The target is an HPr domain-containing protein from Eubacteriales.

Target sequence: MHKLKICFRQPEDITEFVDIVNQFEYDVDLKSGKNIVDAKSLLGVIAISKADGVELVIHSDECQELLDRLQSYARDRKIA

Starting antibody Fv, with heavy and light chains each numbered sequentially: VH: QVQLQESGPGLVKPSETLSLTCTVSGSSIDIDFWHWVRQPPGKGLEGLGVIFGGIVLLYNSALMSRVTISKDNSKSQVSLKMSSLTAADTAVYYCARPQEHDAMDVWGQGTTVTVSS VL: DIQMTQSPSSLSASLGDRVTISCSASQGMYLMLNWYQQKPDGTVKLLIYYRSNRASGVPSRFSGSGSGTDYTLTISSLQPEDIATYYCQQINISSITFGGGTKLEIK

A model of the two together, with the target as the first chain:
Amino acid sequence: MHKLKICFRQPEDITEFVDIVNQFEYDVDLKSGKNIVDAKSLLGVIAISKADGVELVIHSDECQELLDRLQSYARDRKIA
Amino acid sequence: QVQLQESGPGLVKPSETLSLTCTVSGSSIDIDFWHWVRQPPGKGLEGLGVIFGGIVLLYNSALMSRVTISKDNSKSQVSLKMSSLTAADTAVYYCARPQEHDAMDVWGQGTTVTVSS
Amino acid sequence: DIQMTQSPSSLSASLGDRVTISCSASQGMYLMLNWYQQKPDGTVKLLIYYRSNRASGVPSRFSGSGSGTDYTLTISSLQPEDIATYYCQQINISSITFGGGTKLEIK
Repeated sequence: MHKLKICFRQPEDITEFVDIVNQFEYDVDLKSGKNIVDAKSLLGVIAISKADGVELVIHSDECQELLDRLQSYARDRKIA
Repeated sequence: QVQLQESGPGLVKPSETLSLTCTVSGSSIDIDFWHWVRQPPGKGLEGLGVIFGGIVLLYNSALMSRVTISKDNSKSQVSLKMSSLTAADTAVYYCARPQEHDAMDVWGQGTTVTVSS
Repeated sequence: DIQMTQSPSSLSASLGDRVTISCSASQGMYLMLNWYQQKPDGTVKLLIYYRSNRASGVPSRFSGSGSGTDYTLTISSLQPEDIATYYCQQINISSITFGGGTKLEIK
């Protein structure tokens, strides 16, 4: 299980994010406090993006490709 | 086995505030998305908004200032309030929810609201 | 906001006919598009979710297709119980909107 704090900086980030996550078979969740949504659900991601402090939870040990593709959404990503 | 039942006043006057409730049985309302949709006579379906936990999304920008969606977990109720009613707000109002997808799988039977003097 | 244009607005067809209903979005990419059936008594039922997946219990004569901004619901062989109004619905970041509906009647 891997976790990553994320933020969406532009509206199109959400649709792109959901499309990426849907390319992987394993479960991926977004979490903010008590709220948990399926990261493969566009409506769920839209709803939770309104809250503060969104954390991605990947339910797989073999998820490096997904982690690499999602780094642009990392809250504290390094500036390239 | 999830069942949704809308209830409301039937007839209301212009400029008043509409209050509707959706009573939910067979499921906890805290963990799901609860939608409000309406249908004016002879017209199509119009989405109003959704509530999930403490998060509300309003679908129609023209209605945003007039619509409030809330929930009461202890009563298993989701509520819609709409202020400043006009005749254009006459419609059948539905609540609906997804089951395993974003789509609205389960619908209530609807409640008719007429806005008239 | 994304506007959904549904055509035709009404349609008469014979039993056994192949029926096609179109839904076009004013803009958008990665649209999550659903189709609903509303019976004359007002009962609403999900038919298709995420463009092409049939909902549980929906007969195989119903199929959805499309991508980008253009989507189609097809009934391969019209049955008497298919008398209804059909709505497309899109979900995106900014809005959730229904098409105007297509009223289907049997000749």

All structures and effects described here are model predictions, untested by experiment.

## Round 1

Heavy Phe33→Leu with heavy His101→Arg is expected to strengthen the complex with the target. The starting design cannot be placed reliably, whereas the variant has a defined pose: heavy Leu33 rests against target Leu43, and heavy Arg101 hydrogen-bonds to target Asn22. Two leucines make a natural hydrophobic pair, and arginine offers hydrogen-bond donors at long reach, although its charge lies close to that of target Lys40. Either change could be responsible, and both enter the incumbent, the best design so far.

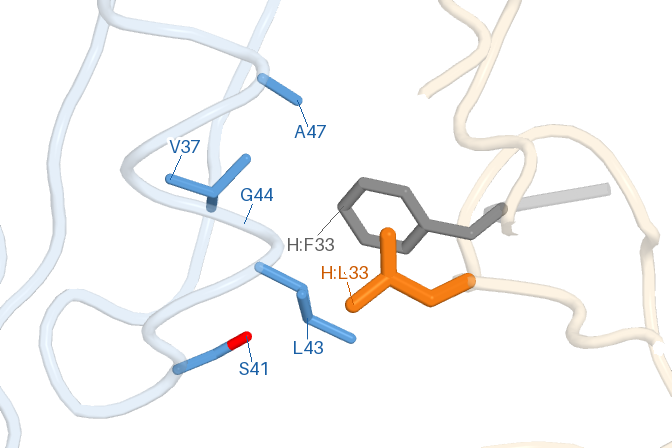
Heavy Phe33→Leu is shown with the old side chain gray, the new one orange and target residues, including Leu43 and Gly44, blue. The close-ups each come from a single predicted structure, whose polar contacts are dashed; the text follows the consensus of the predictions, so the two can differ.

## Round 2

With heavy Arg101→Glu and light Asn92→Phe, predicted affinity for the target decreases sharply. Glutamate might seem a good partner for target Lys40, but it cannot donate a hydrogen bond to target Asn22 as arginine can. Light Asn92 only grazes target Leu42 and Ile46, and a ring may not fit there. No dependable pose emerges to test either idea, and the incumbent stays.

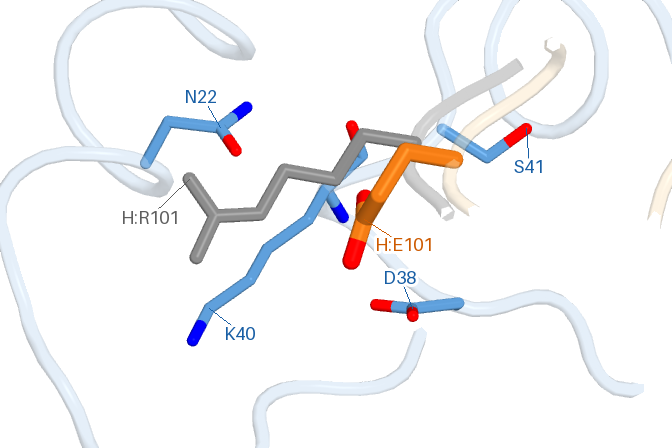
Heavy Arg101→Glu is shown beside target Asn22 and Lys40.

## Round 3

The modelled interaction between the target and the variant carrying heavy Arg101→Ser and light Ile96→Leu suffers. Serine is probably too short to reach target Asn22, while leucine alters the branching of a side chain that lies against target Leu43. The pose becomes uncertain, and neither change is kept.

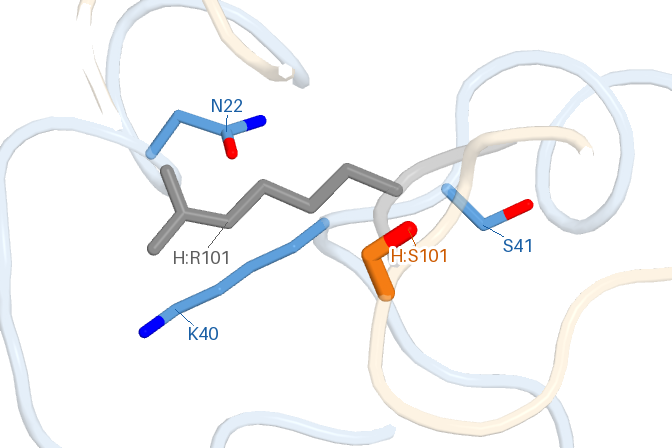
Heavy Arg101→Ser is overlaid on the incumbent's pose near target Asn22 and Lys40.

## Round 4

For the variant combining heavy His35→Ser, Tyr59→Trp and Arg101→Tyr with light Ile91→Tyr, computed affinity declines steeply. In the incumbent, light Ile91 packs against target Leu43, which heavy His35 and Tyr59 also brush. Resizing all three may spoil the fit around that leucine just as the arginine's bond to target Asn22 is removed. The variant has no trustworthy placement and is set aside.

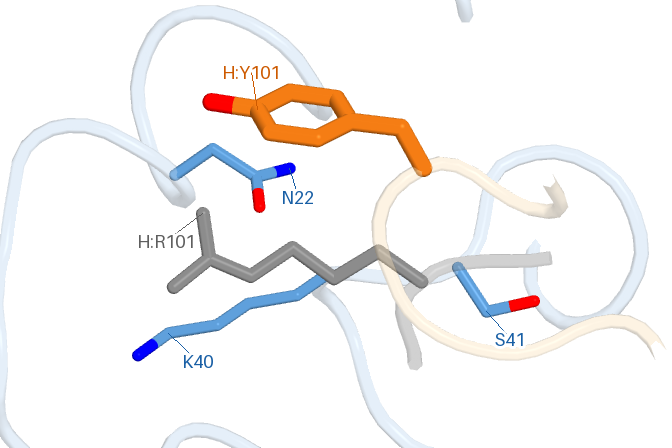
Heavy Arg101→Tyr appears with target Asn22, Lys40 and Ser41.

## Round 5

Light Tyr50→Asn with light Asn92→Leu gives a worse predicted binder. Light Tyr50 hydrogen-bonds to target Asp19 and leans on target Asn22, whereas the shorter asparagine holds no steady contact. Light position 92 still only skims the target. Elsewhere, heavy Arg101 loses target Asn22 and light Met32 loses target Leu42, suggesting that this whole side of the interface loosens. The incumbent stands.

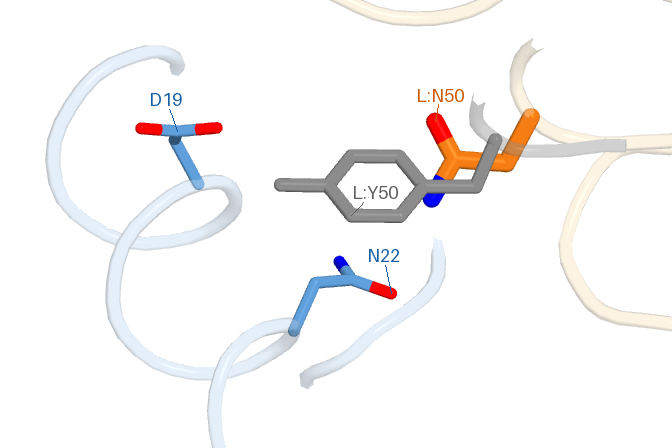
Light Tyr50→Asn is shown beside target Asp19 and Asn22.

## Round 6

Heavy Tyr59→Phe with heavy Asp102→Tyr is expected to weaken the complex. Heavy Asp102 hydrogen-bonds to target Ser41 and to the backbone of target Leu42 and Leu43. These leucines begin a helix, where exposed backbone NH groups suit a compact carboxylate. Tyrosine is unlikely to reproduce that arrangement, which probably matters more than the hydroxyl lost at heavy position 59. The pose is unresolved, and both changes are dropped.

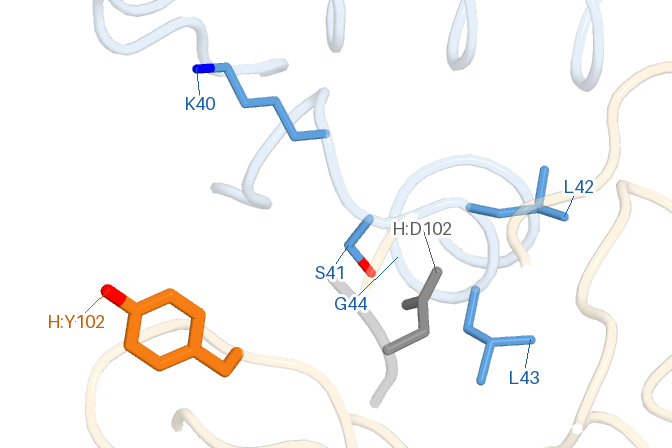
Heavy Asp102→Tyr is overlaid on the incumbent's pose beside target Ser41, Leu42 and Leu43.

## Round 7

With heavy Leu33→Ile and light Tyr30→Arg, predicted affinity is roughly maintained. Isoleucine preserves the hydrophobic contact with target Leu43, although packing shifts around heavy Phe52, Ile55 and Leu57. Light Arg30 still meets target Thr15 but lacks the tyrosine's contacts with target Glu16 and Asp19, and forms no salt bridge with either. Those contacts may be dispensable, or offset by the repacking. With no clear gain, the incumbent remains.

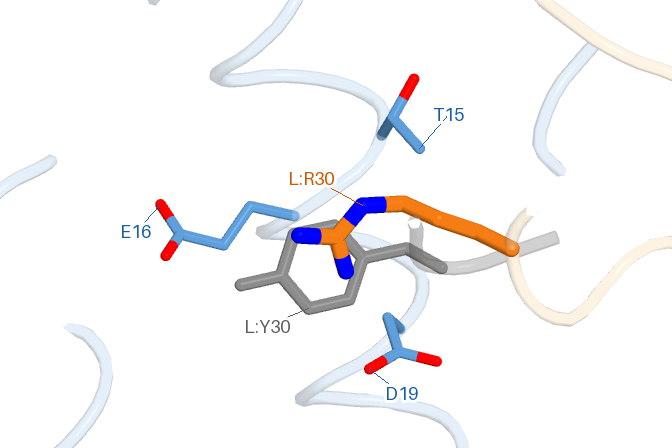
Light Tyr30→Arg appears with target Thr15, Glu16 and Asp19.

## Round 8

When heavy Leu33→Phe, Phe52→Tyr and Asp102→Tyr accompany light Ile91→Pro, the modelled interaction suffers greatly. The changes remove the aspartate's hydrogen bonds and alter the side chains lying against target Leu43 and Val37, and proline may also distort its loop. Without a credible pose, these effects cannot be separated. None of the changes is retained.

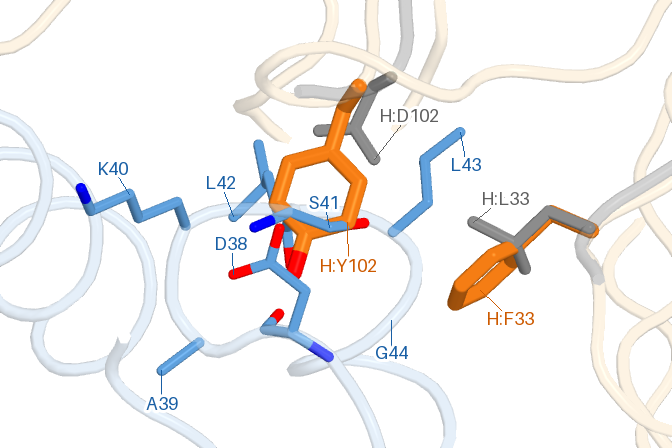
Heavy Asp102→Tyr and Leu33→Phe are overlaid on the incumbent's pose along target Asp38 to Gly44.

## Round 9

For the variant with heavy Leu33→Val, Leu57→Arg and Asp102→Ser plus light Tyr50→Phe, computed affinity declines. Serine lacks the carboxylate that suits the target's helix end, and phenylalanine lacks a hydroxyl to offer target Asp19. Arginine puts a charge where heavy Leu57 meets target Ile46, while valine shortens the reach toward target Leu43. Any of these could contribute, since the variant cannot be placed with confidence. The incumbent holds.

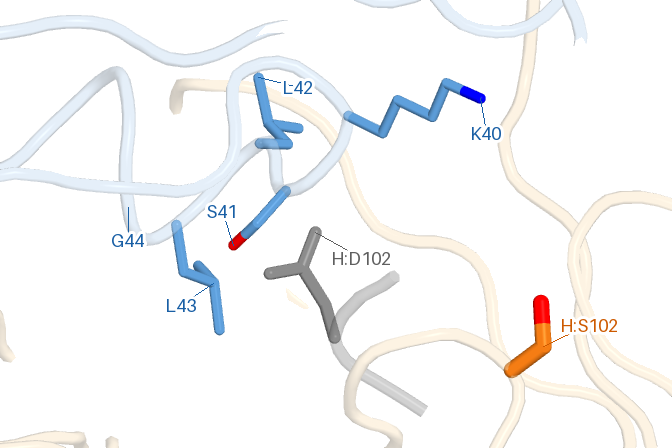
Heavy Asp102→Ser is overlaid on the incumbent's pose near target Ser41, Leu42 and Leu43.

## Round 10

Heavy Ser28→Pro and Glu100→Arg with light Leu33→Phe and Ile96→Val give a better predicted binder. Heavy Glu100 has no steady partner on the target, but arginine there forms a salt bridge with target Asp27. Light Val96 keeps the contact with target Leu43, while heavy position 28 and light position 33 make no lasting contact before or after.

Elsewhere, heavy Leu33 gains packing with target Gly44, and heavy Leu57 with target Lys50. Light Tyr50 loses its bond to target Asp19, and heavy Arg101 stops packing against target Asn22 but still bonds to it. The salt bridge and new packing plausibly outweigh these losses, though no single change can be credited. All four pass into the new incumbent.

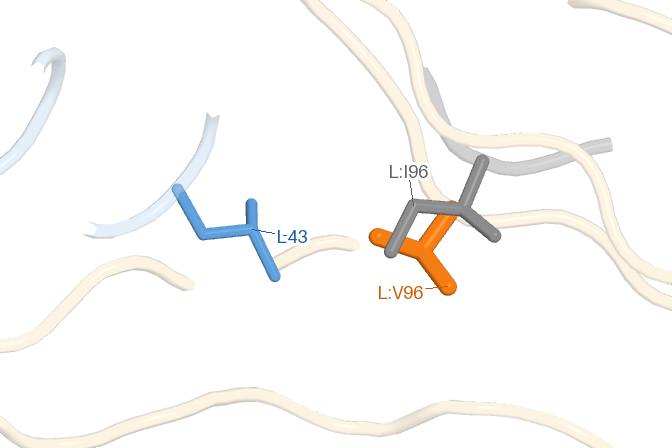
Light Ile96→Val is shown beside target Leu43.

## Round 11

Heavy Ile55→Leu and Arg101→Lys with light Leu31→His and Ile91→Phe are expected to weaken the complex severely. Lysine keeps the charge but may miss arginine's bond to target Asn22. Histidine brings polarity where light Leu31 covers target Val18, Asp19 and Leu42, and the other changes reshape side chains facing target Ala47, Lys50 and Leu43. No reliable pose shows which matters most, and the incumbent is unchanged.

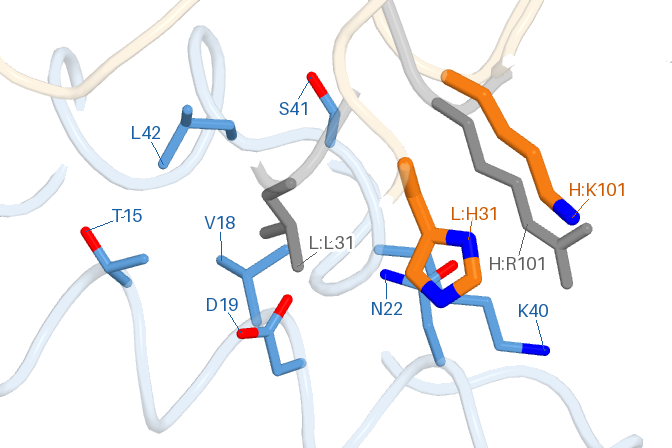
Heavy Arg101→Lys and light Leu31→His appear with target Val18, Asp19, Asn22, Lys40 and Leu42.

## Round 12

With heavy Tyr59→Asp, Arg101→Gln and Asp102→Met plus light Ile93→Trp, predicted affinity decreases sharply. Methionine cannot replace the hydrogen bonds of heavy Asp102, and glutamine may fall short of target Asn22. A charge also replaces the ring against target Leu43, and tryptophan may crowd the site where light Ile93 meets target Ile14 and Ile46. The variant has no convincing pose and is discarded.

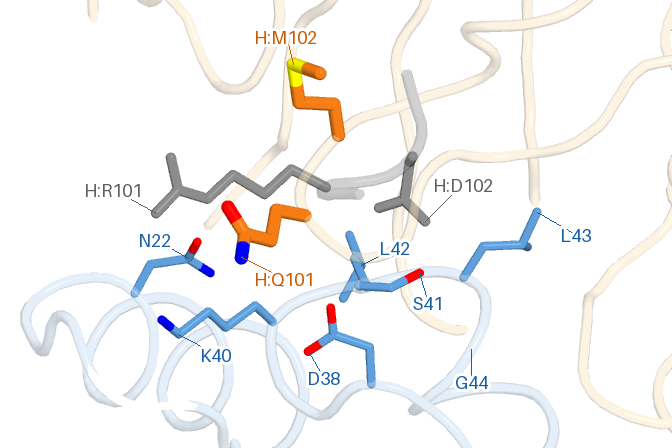
Heavy Arg101→Gln and Asp102→Met are shown with target Asn22, Ser41, Leu42 and Leu43.

## Round 13

The modelled interaction between the target and the variant carrying heavy Asp32→Asn and Gly53→Asn benefits. Heavy Gly53 scarcely reaches target Asn35, whereas asparagine hydrogen-bonds to it, as amides readily do with one another. Heavy position 32 has no steady contact in either form, and heavy Arg101 stops packing against target Lys40, though the charges remain close. The new bond is the likeliest explanation, but removing a negative charge may also help. Both changes join the incumbent.

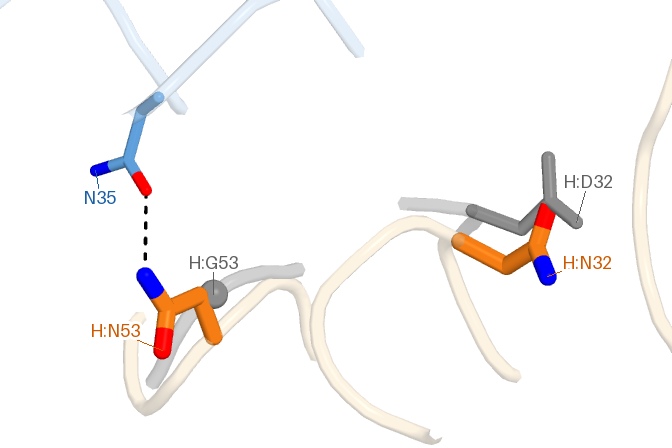
Heavy Gly53→Asn and Asp32→Asn are shown with target Asn35.

## Round 14

For the variant with heavy Phe52→Leu and Ile55→Val, computed affinity declines. Heavy Phe52 spans target Asn35, Val37 and Ala47, but leucine no longer reaches the asparagine. Heavy Val55 keeps the contact with target Ala47 and also touches target Lys50. The loss of the broad ring therefore seems the likelier cause, although neither change is tested alone. The incumbent stays.

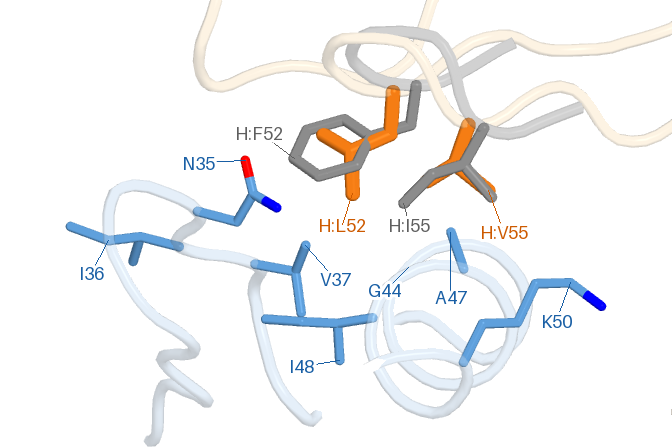
Heavy Phe52→Leu and Ile55→Val appear with target Asn35, Val37, Ala47 and Lys50.

## Round 15

Heavy Tyr59→His with light Leu31→Gly gives essentially no change in predicted binding. Histidine only brushes target Leu43, where tyrosine packs. Glycine gives up leucine's contacts with target Val18 and Asp19 and hardly meets target Leu42. The contacts do not explain why this lost packing costs so little. Neither change is adopted.

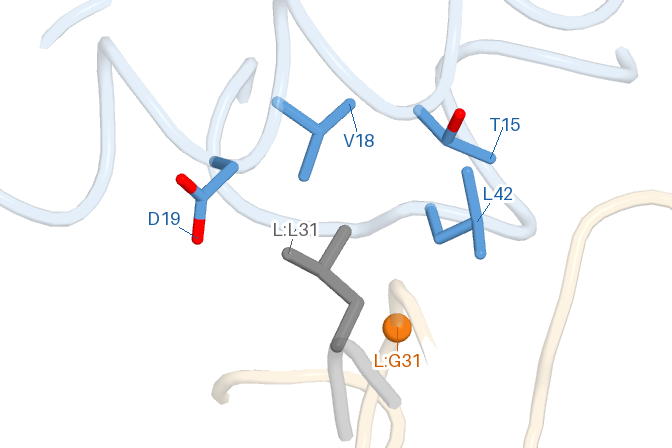
Light Leu31→Gly is shown beside target Val18, Asp19 and Leu42.

## Round 16

Heavy Phe52→Met with heavy Asp102→Leu is expected to weaken the complex greatly. Leucine resembles aspartate in shape, but its side chain cannot accept hydrogen bonds from target Ser41 or the adjoining backbone. Methionine meanwhile replaces the flat ring over target Val37 with a flexible chain. Both may contribute, but the pose is too uncertain to tell, and the incumbent stands.

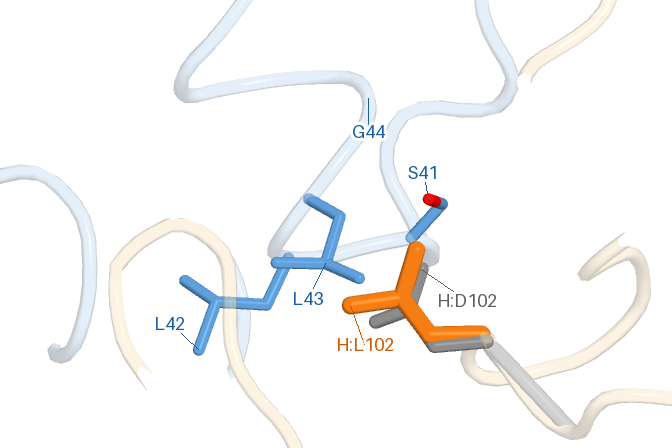
Heavy Asp102→Leu is overlaid on the incumbent's pose beside target Ser41 to Gly44.

## Round 17

With heavy Ile55→Trp and Asp102→Asn, predicted affinity decreases steeply. Heavy Asn102 still touches target Ser41 but makes none of the aspartate's hydrogen bonds, suggesting that a neutral amide is a poor substitute here. Heavy Trp55 spreads from target Ala47 onto Ile46 and Lys50, perhaps displacing heavy Leu57, which loses target Ile46. Heavy Asn53 and Arg101 also lose their bonds to target Asn35 and Asn22, respectively.

Heavy Arg100 gains salt bridges to target Asp27 and Asp29, the former having lapsed in the incumbent, and heavy Arg101 gains a backbone hydrogen bond with target Asp38. These apparently fail to compensate, and the incumbent remains.

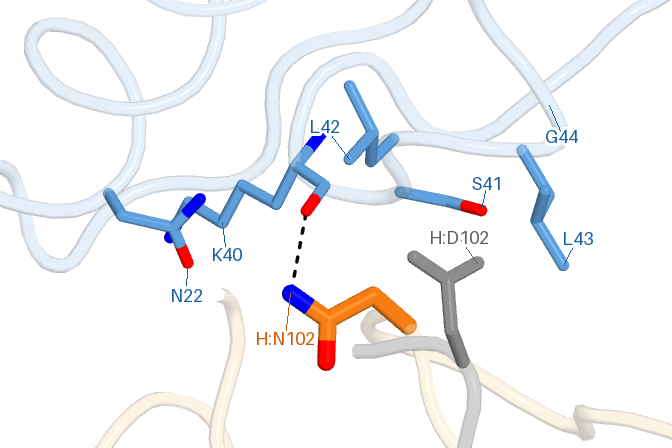
Heavy Asp102→Asn appears with target Ser41, Leu42 and Leu43.

## The resulting design

The best design is the incumbent from round 13. It carries heavy Ser28→Pro, Asp32→Asn, Phe33→Leu, Gly53→Asn, Glu100→Arg and His101→Arg, with light Leu33→Phe and Ile96→Val. It is predicted to bind far better than the starting design, and its interface is modelled with moderate confidence.

Final sequence: VH: QVQLQESGPGLVKPSETLSLTCTVSGSPIDINLWHWVRQPPGKGLEGLGVIFNGIVLLYNSALMSRVTISKDNSKSQVSLKMSSLTAADTAVYYCARPQRRDAMDVWGQGTTVTVSS VL: DIQMTQSPSSLSASLGDRVTISCSASQGMYLMFNWYQQKPDGTVKLLIYYRSNRASGVPSRFSGSGSGTDYTLTISSLQPEDIATYYCQQINISSVTFGGGTKLEIK

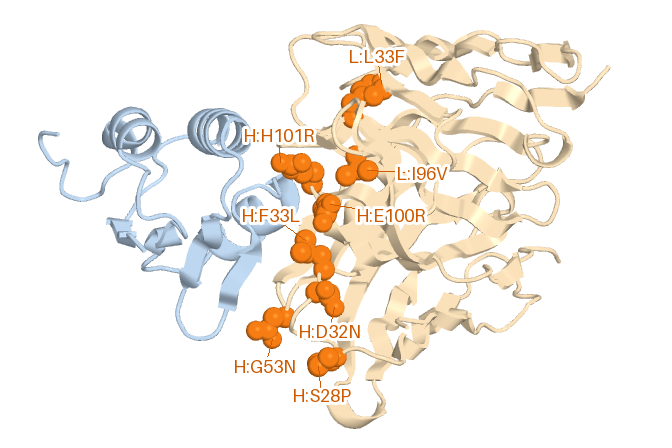
The final complex is shown with the target pale blue, the binder pale orange and side chains that differ from the start as orange spheres.

## What the target wants

The predictions favor aspartate at heavy position 102, bonding to target Ser41 and the backbone of Leu42 and Leu43, and arginine at heavy position 101, reaching target Asn22. Every variant that replaces either fares worse, even with asparagine or lysine, although other changes are always present too.

Around these polar contacts, they favor hydrophobic packing. Heavy Leu33, heavy Tyr59 and light Ile91 surround target Leu43, while light Leu31 and Met32 meet target Leu42. Heavy Ile55, heavy Leu57 and light Ile93 supply aliphatic side chains for target Ala47 and Ile46. On the target's strand, the preferred combination is an aromatic ring at heavy position 52 over target Val37 and an amide at heavy position 53 for target Asn35. Light Tyr50 adds a ring against target Asn22.

The predictions allow some latitude at light positions 30 and 31, and tolerate isoleucine at heavy position 33 or histidine at heavy position 59. They disfavor combinations that shrink heavy Phe52 or light Tyr50, put a ring at light position 91, or add charge against target Leu43 or Ile46. Most consistently, they disfavor giving up heavy Arg101 or Asp102.